A tryptophan in a loop of the target marks this site: the starting nanobody gathers a leucine, a tyrosine and a tryptophan of its own around it, next to a helix studded with arginines. The target is the regulatory protein RecX from Oceanospirillaceae. All structures and outcomes here are computed, so they are plausible predictions that no measurement has confirmed.

Target sequence: MKKQKLDPLDRAALMRVAVDLLSRREYSRQELWRKLSPRAADTADVESVLIDLSERHWQSDERFSESFLRSRVARGHGPVRVRQALREKGIKDELVKQSLDACDQDWYQLASDVAAKKLASLKGEPQDIRAKLYRFLAYRGFSSDQIQTVIERVSIEDTCD

Starting nanobody: EVQLVESGGGLVQPGGSLRLSCAASGFTSSTDEDSWVRQAPGKGLEWVSYILVSSGTTNYADSVKGRFTISRDNSKNTLYLQMNSLRAEDTASYYCARYSYSDPPPDVWGQGTLVTVSS

The two are predicted to dock like this:
């Protein structure tokens, strides 16, 4: 049995929904497209709304990328994971690179901070702890070089006792 | 012909006050929910306040509570935003949004009115 579709939205209603979303946070163009298209009577109206929002500077992939990056850094995510997540949001590779290059984030320091928090909860033999920490930092999206640097600098004496 | 015109912006010092207006021409149909949104230079949109016409219920973003007051003059179909105790972070272009539940809202947006709070 198929569920009843919601009534399709005309352009004015699509514009209202988009402005309501943007007034709460930044959205990428692709994110808005995905939210609006299933509700649209005509997807040409979605494209028209997105152009209008961009021309007014109410929507910006550049601002979205900056805001998204800050949010992911605050969650302790590394640059590999952030890059992939931006691509999933429809951010083109050139802008992804620009956003990461313009970010003044010390990724080695972030990896160190994240590792220090995780280390407090790890138990076992020193080499098992190193392996667990490596996998955790890789999951958080830090590069091999960042992980290796952090693990070599972390004192395992603090965790063996 | 439907037009929305925001007005009342300008340069003001911190701690000062301004009153913004949103006038509509070309339609006098009742609206059910009116709101103010703003955009600081280089930033995205931020919802500021709304008023529900039927109940008079108002609501405000935390950043403006206690300082801003939204109101309407139903006889003139005009929306207002009284802004007191202005701060530098209130610097933005302010836009009104007007919505009717029974009629499609007009798909019109004005140029906004610029408020600059600077010493």
């Amino acid at each position: 049995m198929k569920k009843q579709k919601l009534d399709p939205l005309d352009r004015a209603a699509l514009m209202r929904v988009a402005v309501d979303l943007l007034s709460r946070r930044e959205y990428s163009r692709q994110e808005l497209w995905r939210k609006l298209s299933p509700r649209a009577a005509d997807t040409a109206d979605v494209e028209s709304v997105l152009i209008d929002l961009s021309e007014r500077h109410w929507q910006s992939d550049e601002r979205f990328s900056e805001s998204f990056l800050r949010s992911r850094v605050a969650r302790g995510h590394g640059p590999v994971r952030v890059r992939q997540a931006l691509r999933e949001k429809g951010i083109k590779d050139e802008l992804v690179k620009q956003s990461l290059d313009a970010c003044d984030q010390d990724w080695y320091q972030l990896a160190s901070d994240v590792a220090a928090k995780k280390l407090a909860s790890l138990k076992g033999e020193p080499q098992d702890i190193r392996a667990k920490l490596y996998r955790f930092l890789a999951y958080r999206g830090f590069s091999s070089d960042q992980i290796q640097t952090v693990i070599e600098r972390v004192s395992i004496e603090d965790t063996c006792d | 012909e439907v037009q929305l015109v925001e007005s009342g912006g300008g340069l003001v010092q911190p701690g000062g006050s301004l009153r913004l207006s949103c006038a509509a021409s070309g339609f006098t149909s009742s609206t059910d929910e009116d709101s103010w949104v703003r955009q600081a230079p280089g930033k995205g949109l931020e919802w500021v306040s709304y008023i529900l016409v039927s109940s008079g219920t108002t609501n405000y973003a935390d950043s403006v509570k206690g300082r801003f007051t939204i109101s309407r003059d139903n006889s003139k179909n005009t929306l207002y935003l009284q802004m007191n105790s202005l701060r530098a972070e209130d610097t933005a272009s302010y836009y009104c949004a007007r919505y009717s539940y029974s009629d499609p809202p007009p798909d019109v947006w004005g140029q906004g009115t610029l408020v600059t709070v600077s010493s």

Numbering runs sequentially along each chain and follows no antibody scheme. Much of the starting interface comes from the binder's framework. Its Leu45, Tyr95 and Trp109 meet target Trp58, while its Gln39, Gly44 and Trp47 make hydrogen bonds to the target. The CDRs face the charged end of the helix, where binder Glu33 pairs with target Arg16 and binder Asp107 with target Arg11. Each design makes one replacement in the reference, the best binder so far, and is compared with it.

## Design 1: Y99V

Binder Tyr99, in CDR3, lies against target Arg16 and is replaced by valine. The design is far inferior by the score, and the model cannot place it on the target with confidence. A short, branched side chain probably lacks the reach that lets tyrosine meet the arginine.

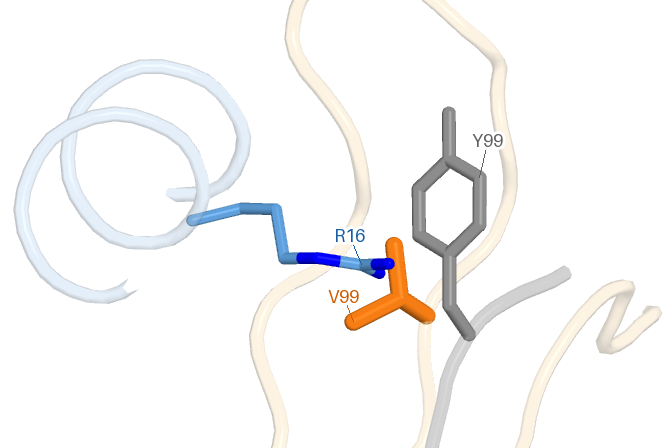
Y99V laid onto the reference pose near target Arg16, with the old side chain in gray, the new one in orange and target residues in blue. Only one of the repeated predictions is pictured each time, with dashes for its possible hydrogen bonds; some don't hold up in repeat predictions, and the text doesn't count them.

## Design 2: D107I

In CDR3, binder Asp107 forms a salt bridge with target Arg11 and rests against target Ala12. With isoleucine in its place, the predicted effect is strongly negative, and no reliable complex emerges. The likely cost is the carboxylate, since a hydrocarbon side chain offers the arginine neither a countercharge nor hydrogen bonds.

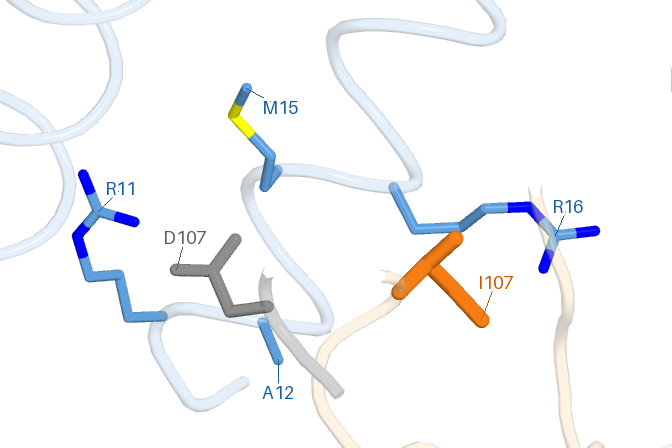
D107I laid onto the reference pose, with target Arg11, Ala12, Met15 and Arg16.

## Design 3: E33R

This replacement reverses the charge of binder Glu33, the CDR1 residue bridged to target Arg16. By the score the result is much inferior, and its placement is uncertain. Turning an attractive pair into two neighboring positive charges would account for that.

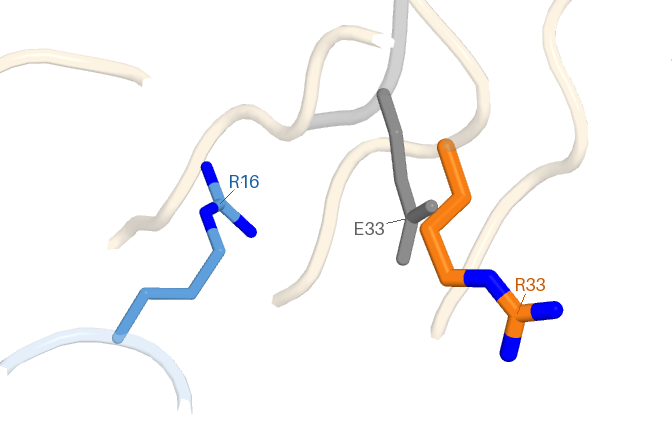
E33R beside target Arg16.

## Design 4: D107F

Phenylalanine takes the place of binder Asp107, putting an aromatic ring where the acid meets target Arg11 and Ala12. The predicted effect is large and negative. The model finds no convincing way to dock this binder. Rings can stack on arginine, but that apparently does not substitute for the salt bridge here.

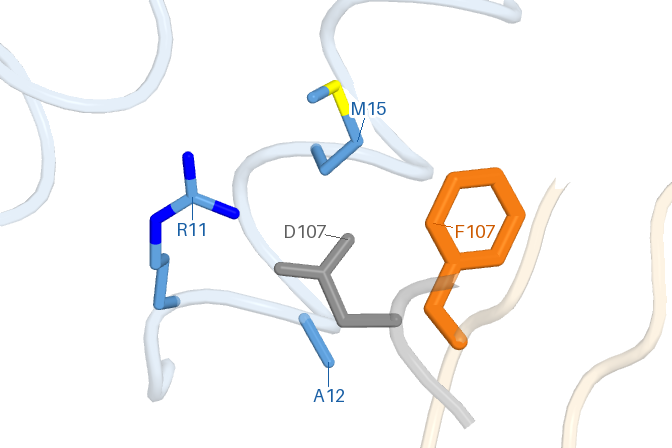
D107F with target Arg11, Ala12 and Met15.

## Design 5: D107W

The same binder aspartate, next to target Arg11 and Ala12, now becomes tryptophan. This design is far inferior by the score and has no dependable pose. The indole offers more surface than a phenyl ring, yet the extra surface does not seem to make up for the missing charge.

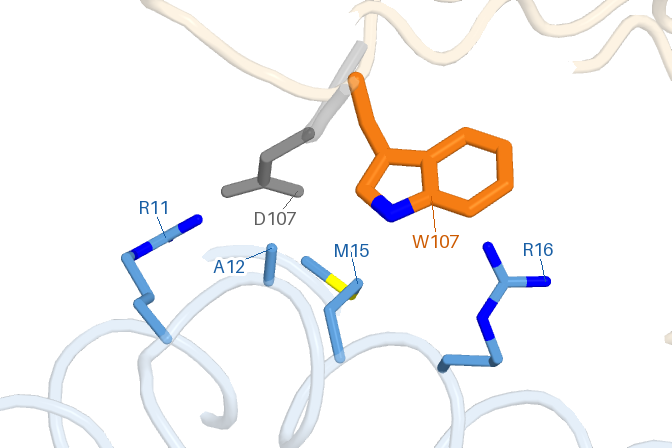
D107W with target Arg11, Ala12, Met15 and Arg16.

## Design 6: P104W

Binder Pro104, in CDR3, only grazes target Asp10. Replacing it with tryptophan has a strongly negative predicted effect, leaving the binder without a well-defined position. So faint a contact hardly explains the loss. The proline may help shape the loop, or the indole may be too large for the space.

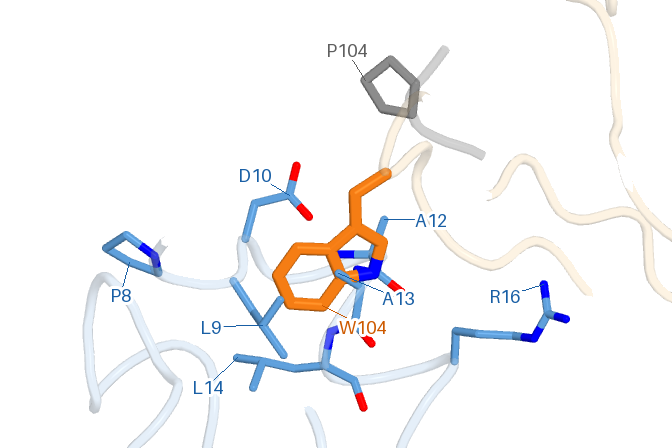
P104W laid onto the reference pose, among target residues including Asp10, Ala12, Ala13 and Arg16.

## Design 7: S29F

Binder Ser29, in CDR1, has no persistent contact with the target and is replaced by phenylalanine. The design is superior by the score and becomes the reference, so S29F is carried forward.

Phe29 makes no persistent contact either, but over in CDR3, binder Pro105 now settles against target Ala12. The effect may be indirect, through the way the loops sit together; the contacts do not show how it arises.

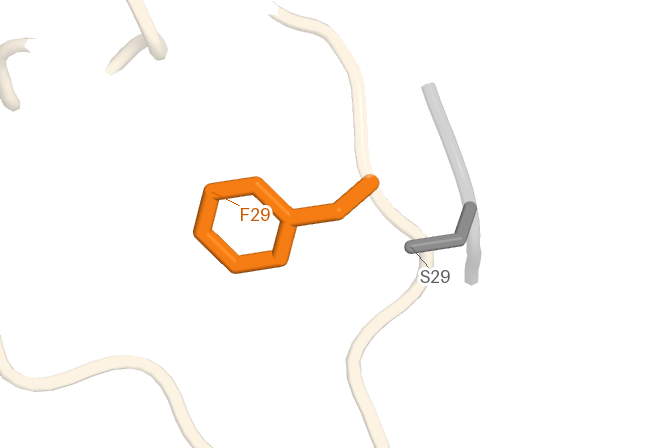
S29F, with no target residue near enough to be drawn.

## Design 8: Y99R

In the new reference, binder Tyr99 just brushes target Arg16. When it becomes arginine, the predicted effect is negative, and the tyrosine stays.

Arg99 gains a salt bridge with target Asp20 and lies against target Arg16, which brings two positive charges close together. Meanwhile binder Glu33 loses its salt bridge to Arg16. The long side chain seems able to reach the helix, but its new ion pair probably does not repay the repulsion and the loss of an existing one.

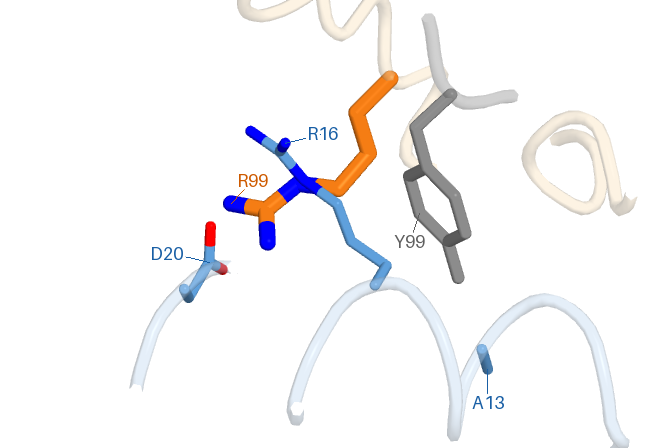
Y99R with target Ala13, Arg16 and Asp20.

## Design 9: P106R

Arginine replaces binder Pro106, a CDR3 residue that does not consistently touch the target. The design is inferior by a wide margin in the score, and the model cannot settle on a complex. No lost contact at this position explains it. The proline may hold the neighboring Asp107 in place, and an added positive charge may be unwelcome near the target's arginines.

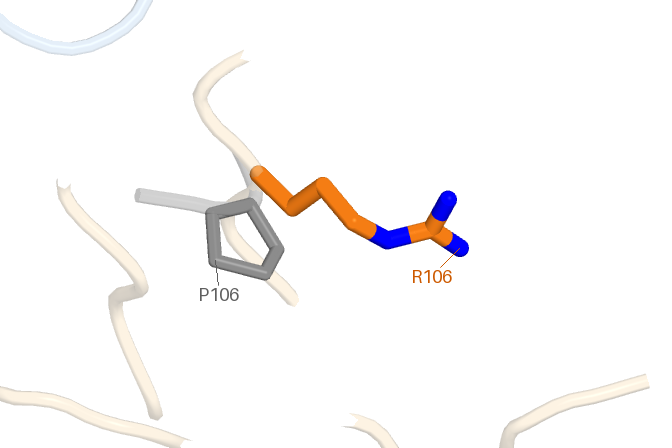
P106R, with no target residue within drawing distance.

## Design 10: D107K

Here binder Asp107, still paired with target Arg11 and touching Ala12, becomes lysine. The predicted effect is sharply negative, with no trustworthy pose. Loss of the acid is again the simplest reading, perhaps compounded by repulsion between the lysine and Arg11.

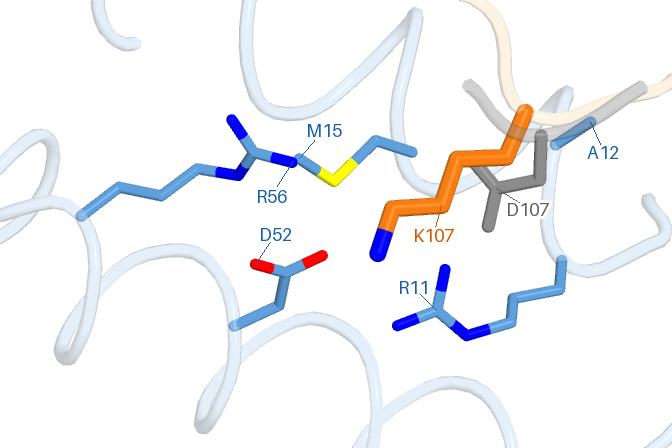
D107K laid onto the reference pose, with target Arg11, Ala12, Met15, Asp52 and Arg56.

## Design 11: Y99N

Binder Tyr99, in light contact with target Arg16, is exchanged for asparagine. By the score this is far inferior to the reference, and the binder's position becomes uncertain. Polar asparagine and nonpolar valine both fare badly, whereas the longer arginine keeps a pose, which suggests that side-chain size matters at this position.

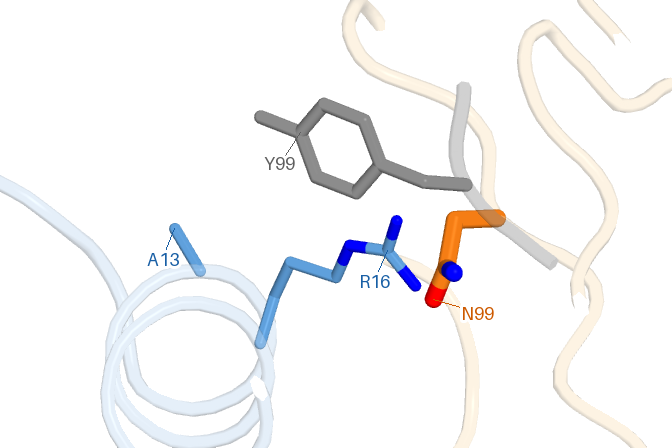
Y99N with target Ala13 and Arg16.

## Design 12: D107T

Threonine, small and polar, replaces binder Asp107 at its contact with target Arg11 and Ala12. A large negative effect is predicted, and the complex is not reliably modelled. Similar size and a hydroxyl group appear insufficient without the charge.

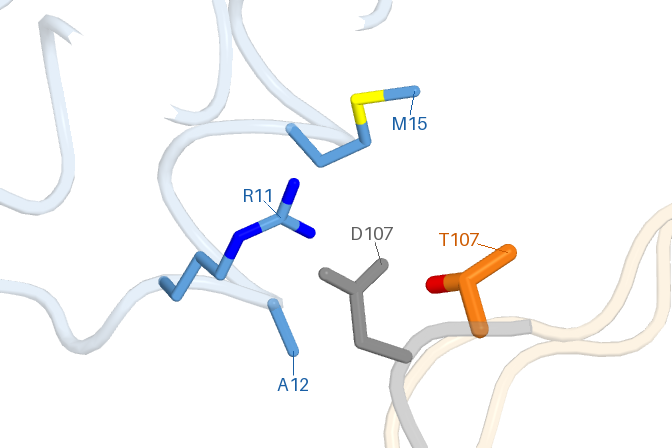
D107T with target Arg11, Ala12 and Met15.

## Design 13: D107Q

Glutamine puts a longer, neutral amide where binder Asp107 meets target Arg11 and Ala12. The design is much inferior by the score and yields no credible docking. An amide can accept a hydrogen bond from arginine, so the result suggests that this position needs more than hydrogen bonding alone.

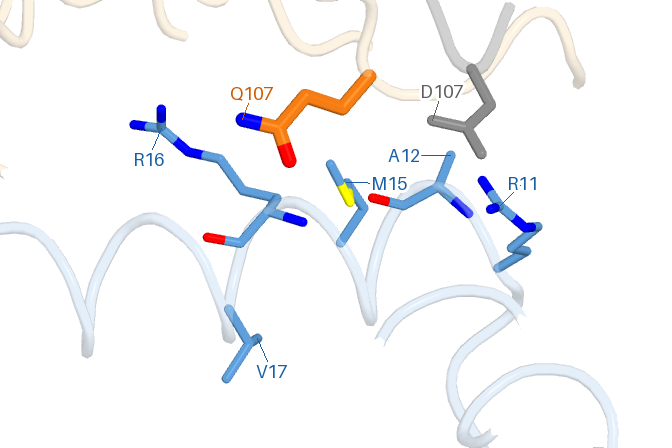
D107Q laid onto the reference pose, with target Arg11, Ala12, Met15, Arg16 and Val17.

## Design 14: P105S

Binder Pro105, in CDR3, rests against target Ala12 and is replaced by serine. The predicted effect is positive, and the reference now carries both S29F and P105S.

Ser105 makes only glancing contact with target Lys5 and Ala12, and the gains appear elsewhere. Binder Glu33 now lies against target Lys2 and forms a salt bridge with it, while binder Tyr99 picks up target Lys5. Removing the proline's constraint on the backbone may let the loops fit more closely to the target's lysine-rich N-terminus.

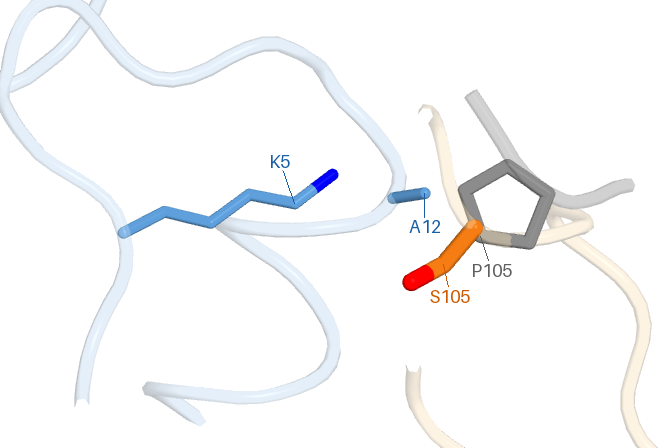
P105S with target Lys5 and Ala12.

## Design 15: Y101D

Binder Tyr101, in CDR3, lies along target Lys3 and becomes aspartate. The score puts this design far below the reference, a strongly negative predicted effect.

Asp101 finds no lasting partner, the binder shifts on the target, and binder Glu33 loses its packing against target Lys2 and its salt bridges to Lys2 and Arg16. The ring probably gives Lys3 a broad surface that a short acid cannot supply. A nearby lysine is no guarantee of a salt bridge.

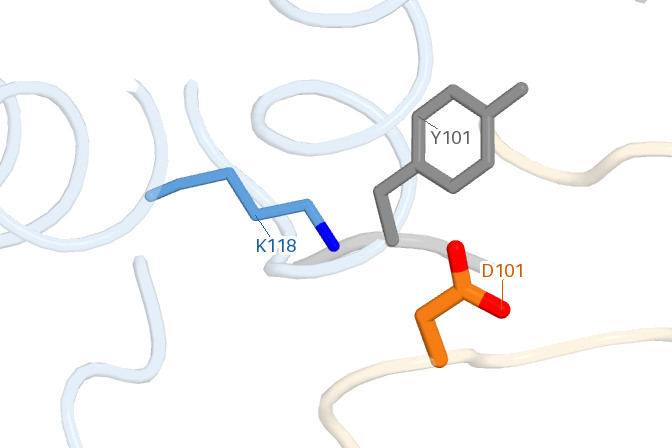
Y101D, with the reference binder laid onto the new pose and target Lys118 drawn.

## Design 16: D107I

Isoleucine again replaces binder Asp107, this time alongside S29F and P105S, in a reference where the aspartate still bridges to target Arg11 and touches Ala12. The design is far inferior by the score and cannot be placed with any assurance. The added contacts with the target's N-terminus apparently do not make this salt bridge dispensable.

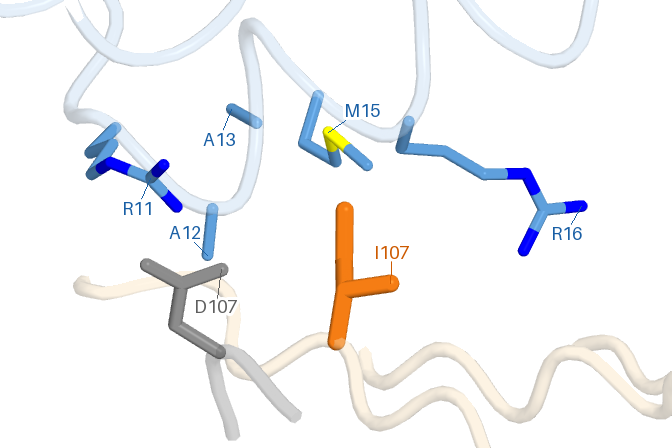
D107I laid onto the reference pose, with target Arg11, Ala12, Ala13, Met15 and Arg16.

## The resulting binder

The best overall is design 14, which carries S29F and P105S. It is far superior to the starting nanobody by the score, although its interface is predicted with only moderate confidence.

Final sequence: EVQLVESGGGLVQPGGSLRLSCAASGFTFSTDEDSWVRQAPGKGLEWVSYILVSSGTTNYADSVKGRFTISRDNSKNTLYLQMNSLRAEDTASYYCARYSYSDPSPDVWGQGTLVTVSS

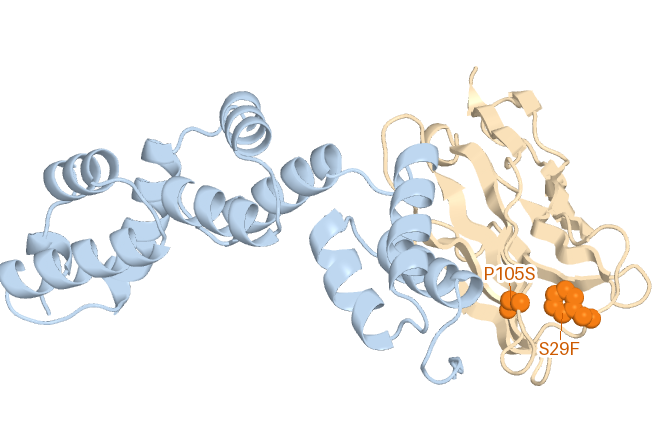
The whole final complex, with the target in pale blue, the binder in pale orange and the side chains of binder Phe29 and Ser105 as orange spheres.

## What this target wants

The predictions favor acids opposite the target's helical arginines. Binder Asp107 pairs with target Arg11, and its aliphatic, aromatic, neutral polar and basic replacements all fare far worse; glutamate is untested. Binder Glu33 serves both target Arg16 and Lys2, and does not tolerate a switch to arginine.

Large aromatic side chains are favored along the basic residues nearby, with binder Tyr99 against target Lys5 and Arg16 and binder Tyr101 against target Lys3. Binder Tyr50 also meets target Lys2, and binder Asp103 makes a backbone hydrogen bond to target Lys5.

The framework supplies the hydrophobic part of the modelled interface. Binder Leu45 covers target Leu22, Ser23 and Trp58, binder Tyr95 meets Trp58, and binder Trp109 spans target Met15, Val19 and Trp58. Hydrogen bonds involving the backbone link binder Gln39, Gly44 and Trp47 to target His57, Glu26 and Ser23, respectively. None of these positions is varied, so the case for keeping them rests on their contacts alone.

The favorable replacements, Phe29 and Ser105, lie away from the main contacts and seem to act indirectly. Sparse contact does not make a position free to change, however, as P104W and P106R show. On the whole, the predictions favor keeping both acids, avoiding short side chains at binder positions 99 and 101, and adding no positive charge to the loops that face this basic surface.